# Design review of an antibody Fv against the BAZ1A bromodomain

The binder covers a surface of the BAZ1A bromodomain (UniProt Q9NRL2) formed by loops and the helices beside them. Every structure and binding effect described here is computed, and nothing has been measured.

Target sequence: GGVHELSAFEQLVVELVRHDDSWPFLKLVSKIQVPDYYDIIKKPIALNIIREKVNKCEYKLASEFIDDIELMFSNCFEYNPRNTSEAKAGTRLQAFFHIQAQKL

Starting Fv: VH: QVQLQESGPGLVKPSQTLSLTCTVSGYSISSGYYWHWIRQHPGKGLEWIGSIHRSGDTEYNPSLKSLVTISADTSKNQFSLKLSSVTAADTAVYYCARTDYYWGSHRYGMDVWGQGTTVTVSS VL: DIQMTQSPSSVSASVGDRVTITCKASQSISSYVAWYQQKPGKAPEPLIYDASSLESGVPSRFSGSGSGTDFTLTISSLQPEDFATYYCQQFYSTPYTFGQGTKLEIK

Folding the sequences together gives this model.
Amino acid sequence: GGVHELSAFEQLVVELVRHDDSWPFLKLVSKIQVPDYYDIIKKPIALNIIREKVNKCEYKLASEFIDDIELMFSNCFEYNPRNTSEAKAGTRLQAFFHIQAQKL
Amino acid sequence: QVQLQESGPGLVKPSQTLSLTCTVSGYSISSGYYWHWIRQHPGKGLEWIGSIHRSGDTEYNPSLKSLVTISADTSKNQFSLKLSSVTAADTAVYYCARTDYYWGSHRYGMDVWGQGTTVTVSS
Amino acid sequence: DIQMTQSPSSVSASVGDRVTITCKASQSISSYVAWYQQKPGKAPEPLIYDASSLESGVPSRFSGSGSGTDFTLTISSLQPEDFATYYCQQFYSTPYTFGQGTKLEIK
């Protein structure tokens, strides 16, 4: 993507980070303090990593950016039971993301 | 250092509303994840009453759901419990507690507790 | 609701003894268990989170283990300050239920 597309990715990530339900997704889960997470989740990702990839221009297509965001939510739903606050936050943030992603 | 302190009346009459406040110092409640109320009945174990998430979402023990309200006031760095229509069965020590942000609510349990406040429900 | 069943309900032990307390969940809860120590007239104090991770400042004689349904708190060499009531709590789903407690008494 061009400069305008990268700016749109950055703006969307900023909106996700500022959302009240972003708290489970801000940073990677610590392997030291949550050792079984990485036994279950094979492709960990978080908003800080996605933002770093945007800043380093690592996304060539909007679909690659969307794939990382959707992976982030998929990991949440795989690891956390449906009735947990993490999964509920994931559901609400994903709905917000789907609305914002229409602008890409 | 984070400190939590419960406050409210120690004696409440049956059928009234029990109101408690947890004052948080050394930490902003908007930075936390979950703020909990727990009680301990005389001679019995601990019972989770409910929680408020930093988003404002609340979760309540189903056994108390129609009677409980938990709310937060970020400007005062406080969160509160209201329990309506109390009976003698609501006599307990009430605690507030925190679950830390970094790990999400499921992983850390309740890492900081208030000292507890005794509430007696009696005519 | 997920029930947490502790055993034994009480233990009489001497200073220096190894003590094991177990907690069984009514369904699989992964590692979403915390352990607390409560002394009379005091609030519970966190000991263990995530089944096996020690909270800051907790002596190394305390350890936790388990996954799924069966969890264990072990005190490897009991000290005078360890006589207390111990609780497990699950954090898998609401309501976040506690075990009924295990009272550890001096023999």
């Amino acid at each position: 993507g061009g400069v305008h597309e990268l700016s749109a990715f950055e703006q969307l990530v900023v909106e996700l980070v500022r959302h009240d339900d972003s708290w489970p997704f801000l940073k990677l889960v610590s392997k030291i303090q949550v050792p079984d997470y990485y036994d279950i989740i094979k492709k960990p990702i978080a908003l800080n990593i996605i933002r770093e990839k945007v800043n380093k221009c690592e996304y060539k297509l909007a679909s690659e950016f969307i794939d990382d965001i959707e992976l982030m939510f998929s990991n949440c739903f795989e690891y956390n039971p449906r009735n947990t606050s993490e999964a509920k936050a994931g559901t609400r943030l994903q709905a917000f993301f789907h609305i914002q992603a229409q602008k890409l | 250092q984070v400190q939590l302190q419960e406050s409210g009346p120690g004696l409440v009459k049956p059928s009234q509303t029990l109101s408690l406040t947890c004052t948080v110092s050394g930490y902003s409640i908007s930075s936390g994840y979950y703020w909990h109320w727990i009680r301990q009945h005389p001679g019995k174990g601990l019972e989770w009453i409910g929680s408020i998430h930093r988003s404002g979402d609340t979760e309540y023990n189903p056994s108390l759901k129609s009677l409980v309200t938990i709310s937060a006031d970020t400007s005062k760095n406080q969160f509160s419990l209201k329990l309506s229509s109390v009976t003698a069965a609501d006599t307990a020590v009430y605690y507030c507690a925190r679950t830390d942000y970094y790990w999400g609510s499921h992983r850390y349990g309740m890492d900081v507790w208030g000292q507890g406040t005794t509430v007696t429900v009696s005519s | 609701d997920i029930q947490m069943t502790q055993s034994p309900s009480s233990v009489s032990a001497s200073v220096g003894d190894r003590v094991t307390i177990t907690c069984k969940a009514s369904q699989s809860i992964s590692s979403y268990v915390a352990w607390y120590q409560q002394k009379p007239g005091k609030a519970p104090e966190p000991l263990i989170y995530d089944a096996s991770s020690l909270e800051s400042g907790v002596p190394s004689r305390f350890s936790g283990s388990g996954s799924g349904t069966d969890f264990t708190l072990t005190i490897s060499s009991l000290q005078p300050e360890d006589f207390a009531t111990y609780y497990c709590q699950q954090f898998y789903s609401t309501p976040y239920t506690f075990g009924q407690g295990t009272k550890l008494e001096i023999k």

Numbering is sequential along each chain. Binder residues are marked heavy or light, and unmarked residues belong to the target.

1. The first mutation is light S to Y at position 31. The starting design has no reliable pose, so the serine has no known partners. Predicted binding stays equally poor, and with no pose emerging, the start remains the current lead.

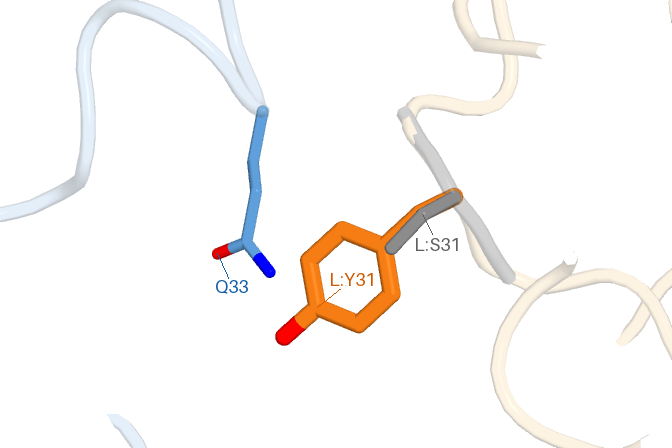
Light S to Y at position 31 near Q33, with the old binder overlaid on the new pose, the old side chain gray, the new orange and the target blue. Here and below, any dashes link polar atoms that lie close in one sampled model; the description keeps to bonds found in a majority of the models.

2. Light S to R at position 30 replaces another serine without assignable contacts. Predicted binding is just as poor. The added charge alone does not settle the Fv on the target, and it is dropped.

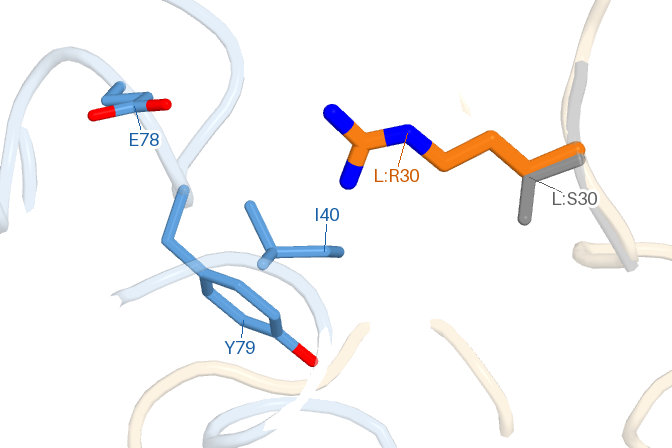
Light S to R at position 30, overlaid on the new pose, with I40, E78 and Y79.

3. Heavy H to M at position 106 and Y to F at 108 join light S to R at 30, all at sites without defined contacts. Predicted binding is far stronger, making this the current lead. Heavy M106 and F108 rest against W23, while light R30 lies against V34 and forms a salt bridge with E86. Since the arginine alone did not help, nonpolar packing around the tryptophan probably contributes.

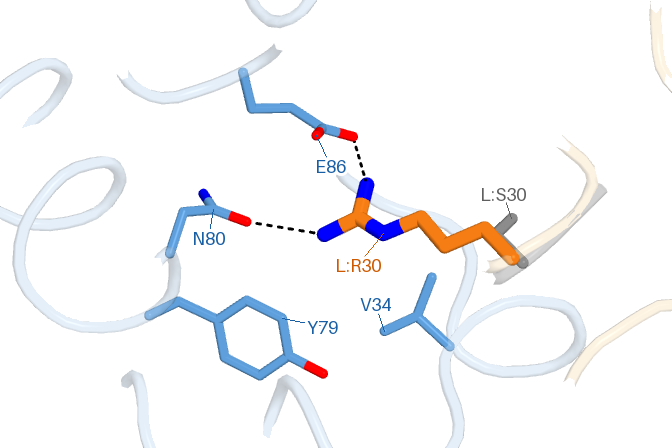
Light S to R at position 30, overlaid on the new pose, with V34, Y79, N80 and E86.

4. This step makes heavy M to R at position 106 and F to Y at 108, with light R to H at 30 and Y to N at 32. The old heavy pair touches W23, light R30 meets V34 and E86, and light Y32 hydrogen-bonds to E86. Predicted binding becomes far weaker, and the lead stands. No dependable pose remains, plausibly because E86 loses both partners while a charge arrives beside W23.

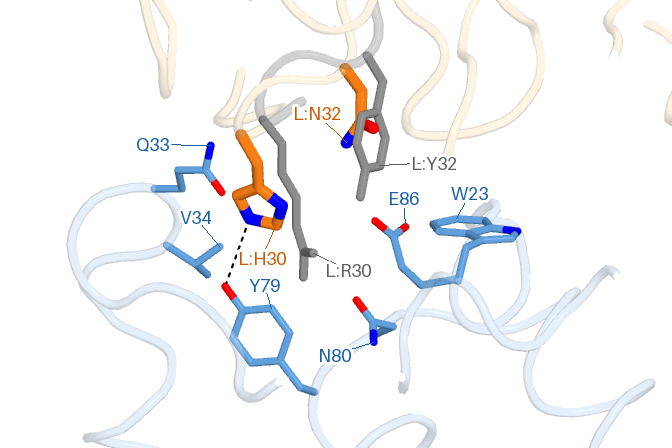
Light R to H at position 30 and Y to N at 32, with W23, V34, N80 and E86.

5. Heavy R to K at position 54 accompanies light S to N at 93 and Y to M at 96. The old residues respectively pair with D20, touch N83 and T84, and hydrogen-bond to S85. The result is far weaker predicted binding, and nothing is kept. The pose is no longer reliable. Methionine lacks tyrosine's hydroxyl, which may matter, but any of the three could be responsible.

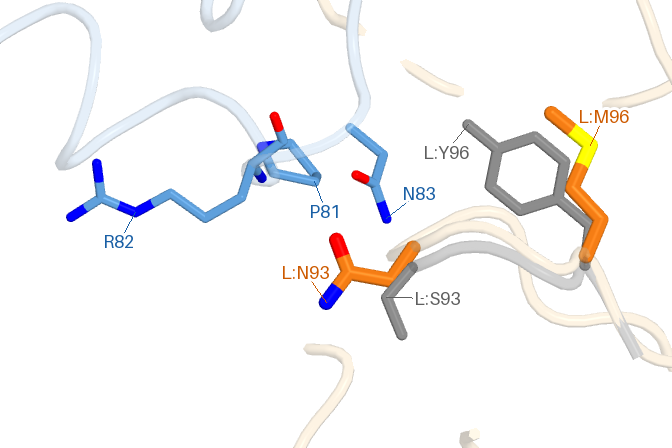
Light S to N at position 93 and Y to M at 96, overlaid on the new pose, with P81, R82 and N83.

6. Heavy E to D at position 59, M to H at 106 and F to Y at 108 come with light F to W at 91. Beforehand, heavy E59 pairs with K88, heavy M106 and F108 touch W23, and the light F91 backbone hydrogen-bonds to S85. Predicted binding is stronger, and all four carry forward. Those contacts persist, heavy Y108 reaches S85, and heavy W103 gains packing against V17 and L26 and a hydrogen bond to the V17 backbone. Only heavy D59 and light W91 separate this design from step 2, so one or both likely help seat the Fv.

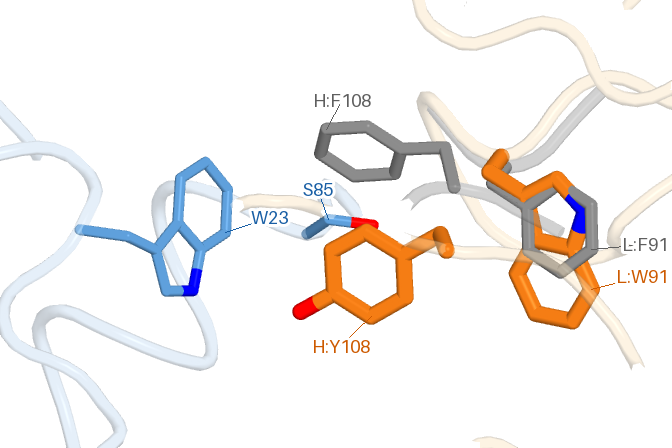
Heavy F to Y at position 108 and light F to W at 91, with W23 and S85.

7. Light S to T at position 31 is paired with light W to F at 91. The serine has no lasting contact, and the tryptophan's backbone bonds to S85. Predicted binding is far weaker, so both are discarded. That bond survives and light T31 grazes Q33, but the pose shifts: heavy H53 loses its bond to R92, and heavy W103 its V17 bond and R18 packing. The larger ring may support the pose indirectly.

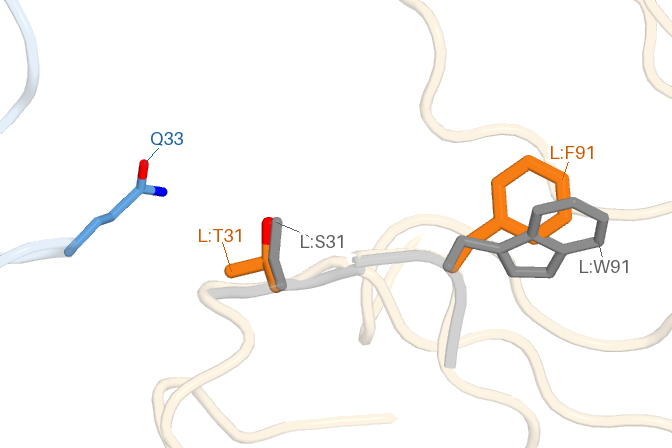
Light W to F at position 91 and S to T at 31, with Q33.

8. Light S to T at position 31 and W to F at 91 return with light S to Y at 28, another serine without a steady partner. Predicted binding about matches the current lead, which stays. Light Y28 hydrogen-bonds to the Q33 backbone and leans on P35, which may offset the cost of the other two mutations.

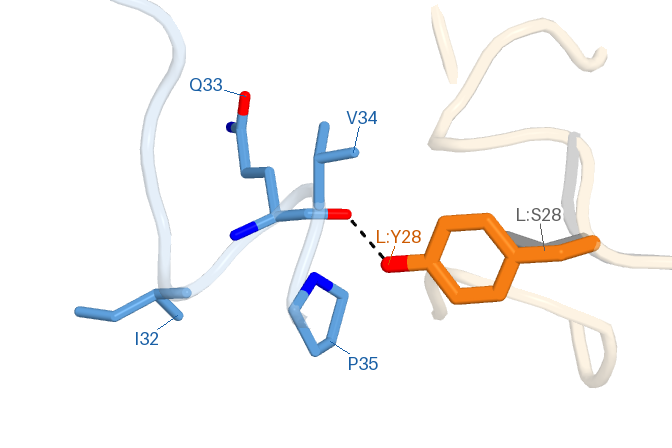
Light S to Y at position 28, with I32, Q33, V34 and P35.

9. Heavy Y to E at position 102 and H to M at 106 are combined with light S to T at 31. Only the histidine has a steady contact, with W23. Predicted binding changes little, and none is adopted. Heavy M106 still meets W23, as heavy Y101 now does, perhaps balancing packing lost by heavy W103 and Y108.

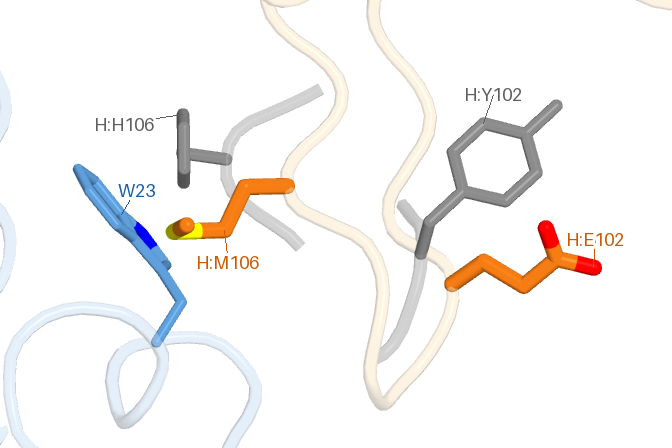
Heavy H to M at position 106 and Y to E at 102, with W23.

10. Heavy Y to E at position 102 and light S to T at 31 now appear alone, replacing residues without lasting contacts. Predicted binding is about the same, leaving the lead in place. Heavy E102 has no steady partner and light T31 only brushes Q33. Comparison with step 9 suggests histidine and methionine serve similarly at heavy 106.

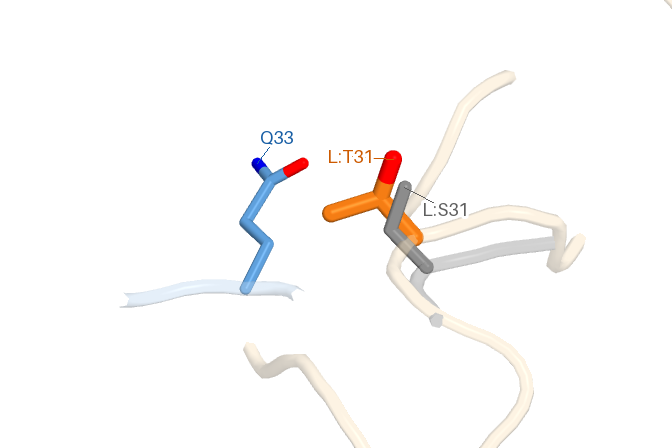
Light S to T at position 31, with Q33.

11. The mutations are heavy Y to F at position 101, H to F at 106 and Y to F at 108, plus light S to A at 93. Heavy Y101 touches D20, heavy H106 and Y108 meet W23, the latter also S85, and light S93 contacts N83 and T84. Stronger predicted binding makes this the current lead. Heavy F106 takes over the S85 contact while the group's other contacts hold. Elsewhere, heavy D57 gains a salt bridge with R92, heavy R54 packs against D20, and light T94 reaches K88. Less polar side chains may suit these packing roles, though no single mutation can be credited.

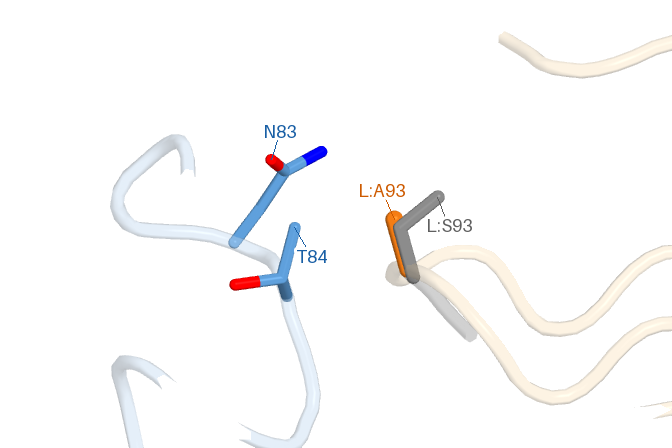
Light S to A at position 93, with N83 and T84.

12. Heavy Y to E at position 102 and light S to T at 31 are applied to this lead, where neither old residue steadily touches the target. Predicted binding is essentially unchanged, and they are not kept. Neither replacement finds a lasting partner, which probably explains the tolerance.

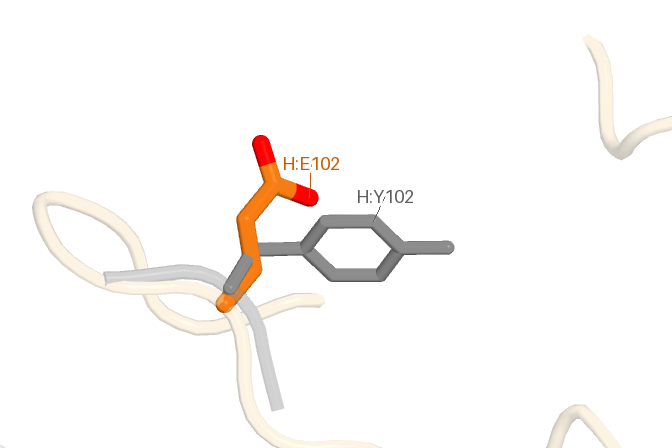
Heavy Y to E at position 102, with no target residue close enough to draw.

13. Heavy Y to R at position 33 and F to K at 101 replace a tyrosine hydrogen-bonded to D21 and W23 and a phenylalanine touching D20. Predicted binding holds about level, and the lead is retained. Both new residues contact D20, heavy R33 through a salt bridge and a bond to its backbone. The gain may be cancelled by losses, including the bridge from heavy D57 to R92 and the bond from heavy W103 to V17.

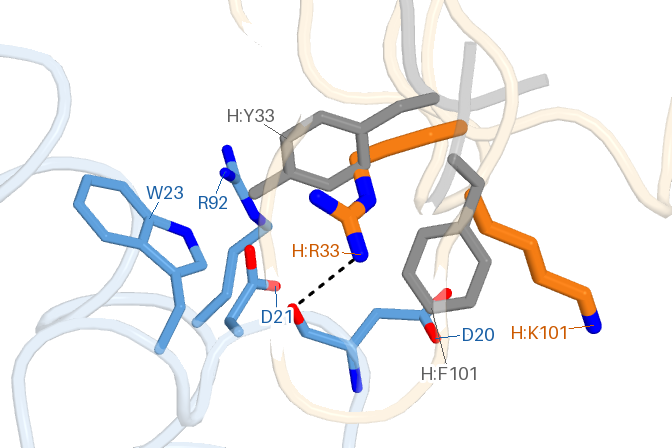
Heavy Y to R at position 33 and F to K at 101, with D20, D21, W23 and R92.

14. Heavy F to Y at position 106 comes with light R to N at 30. The phenylalanine touches W23 and S85, and the arginine engages V34, N80 and E86. Predicted binding is weaker, so neither carries forward. Heavy Y106 keeps only W23, and light N30 only V34. Losing the E86 salt bridge is a likely cause, although the added hydroxyl may contribute.

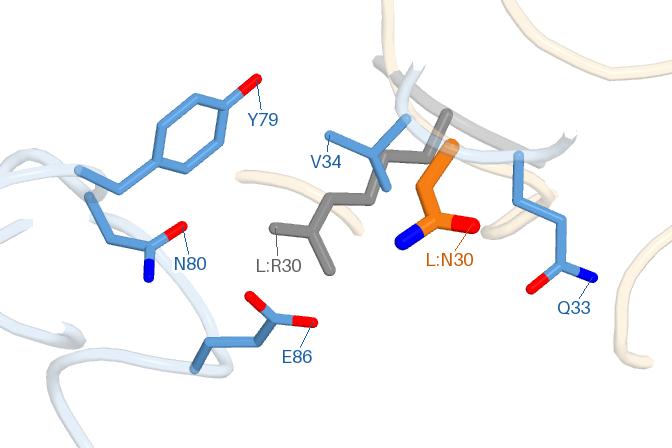
Light R to N at position 30, with Q33, V34, Y79, N80 and E86.

The best design comes from step 11, with far stronger predicted binding than the start and a confidently modelled interface. It carries heavy D59, F101, F106 and F108, and light R30, W91 and A93.

Final Fv: VH: QVQLQESGPGLVKPSQTLSLTCTVSGYSISSGYYWHWIRQHPGKGLEWIGSIHRSGDTDYNPSLKSLVTISADTSKNQFSLKLSSVTAADTAVYYCARTDFYWGSFRFGMDVWGQGTTVTVSS VL: DIQMTQSPSSVSASVGDRVTITCKASQSIRSYVAWYQQKPGKAPEPLIYDASSLESGVPSRFSGSGSGTDFTLTISSLQPEDFATYYCQQWYATPYTFGQGTKLEIK

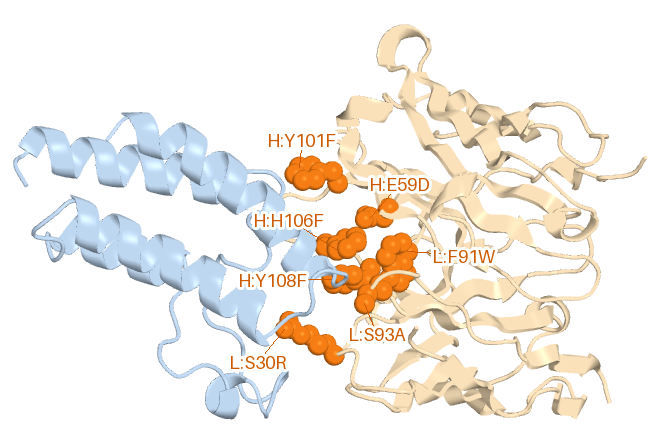
The final complex, with the target pale blue, the binder pale orange and side chains that differ from the start as orange spheres.

The predictions favor uncharged packing around W23, ringed by complementary charges. Phenylalanines at heavy 106 and 108 belong to the best combination, with heavy W103 covering V17, R18 and L26. Arginines at light 30 and heavy 54 meet E86 and D20, while aspartates at heavy 57 and 59 meet R92 and K88. Hydrogen-bonding rings complete the rim: heavy Y33, Y34 and H53 around D21 and R92, light Y32 at E86, and light Y96 at S85. The backbone of light 91 to 94 holds N83 and S85, with tryptophan favored at light 91 and a small residue at light 93.

Heavy 102 and light 31 appear to offer little. The predictions argue against removing the partners of E86, changing heavy R54 and light 93 and 96 together, or shrinking light W91 without a compensating contact, though each warning rests on combined mutations.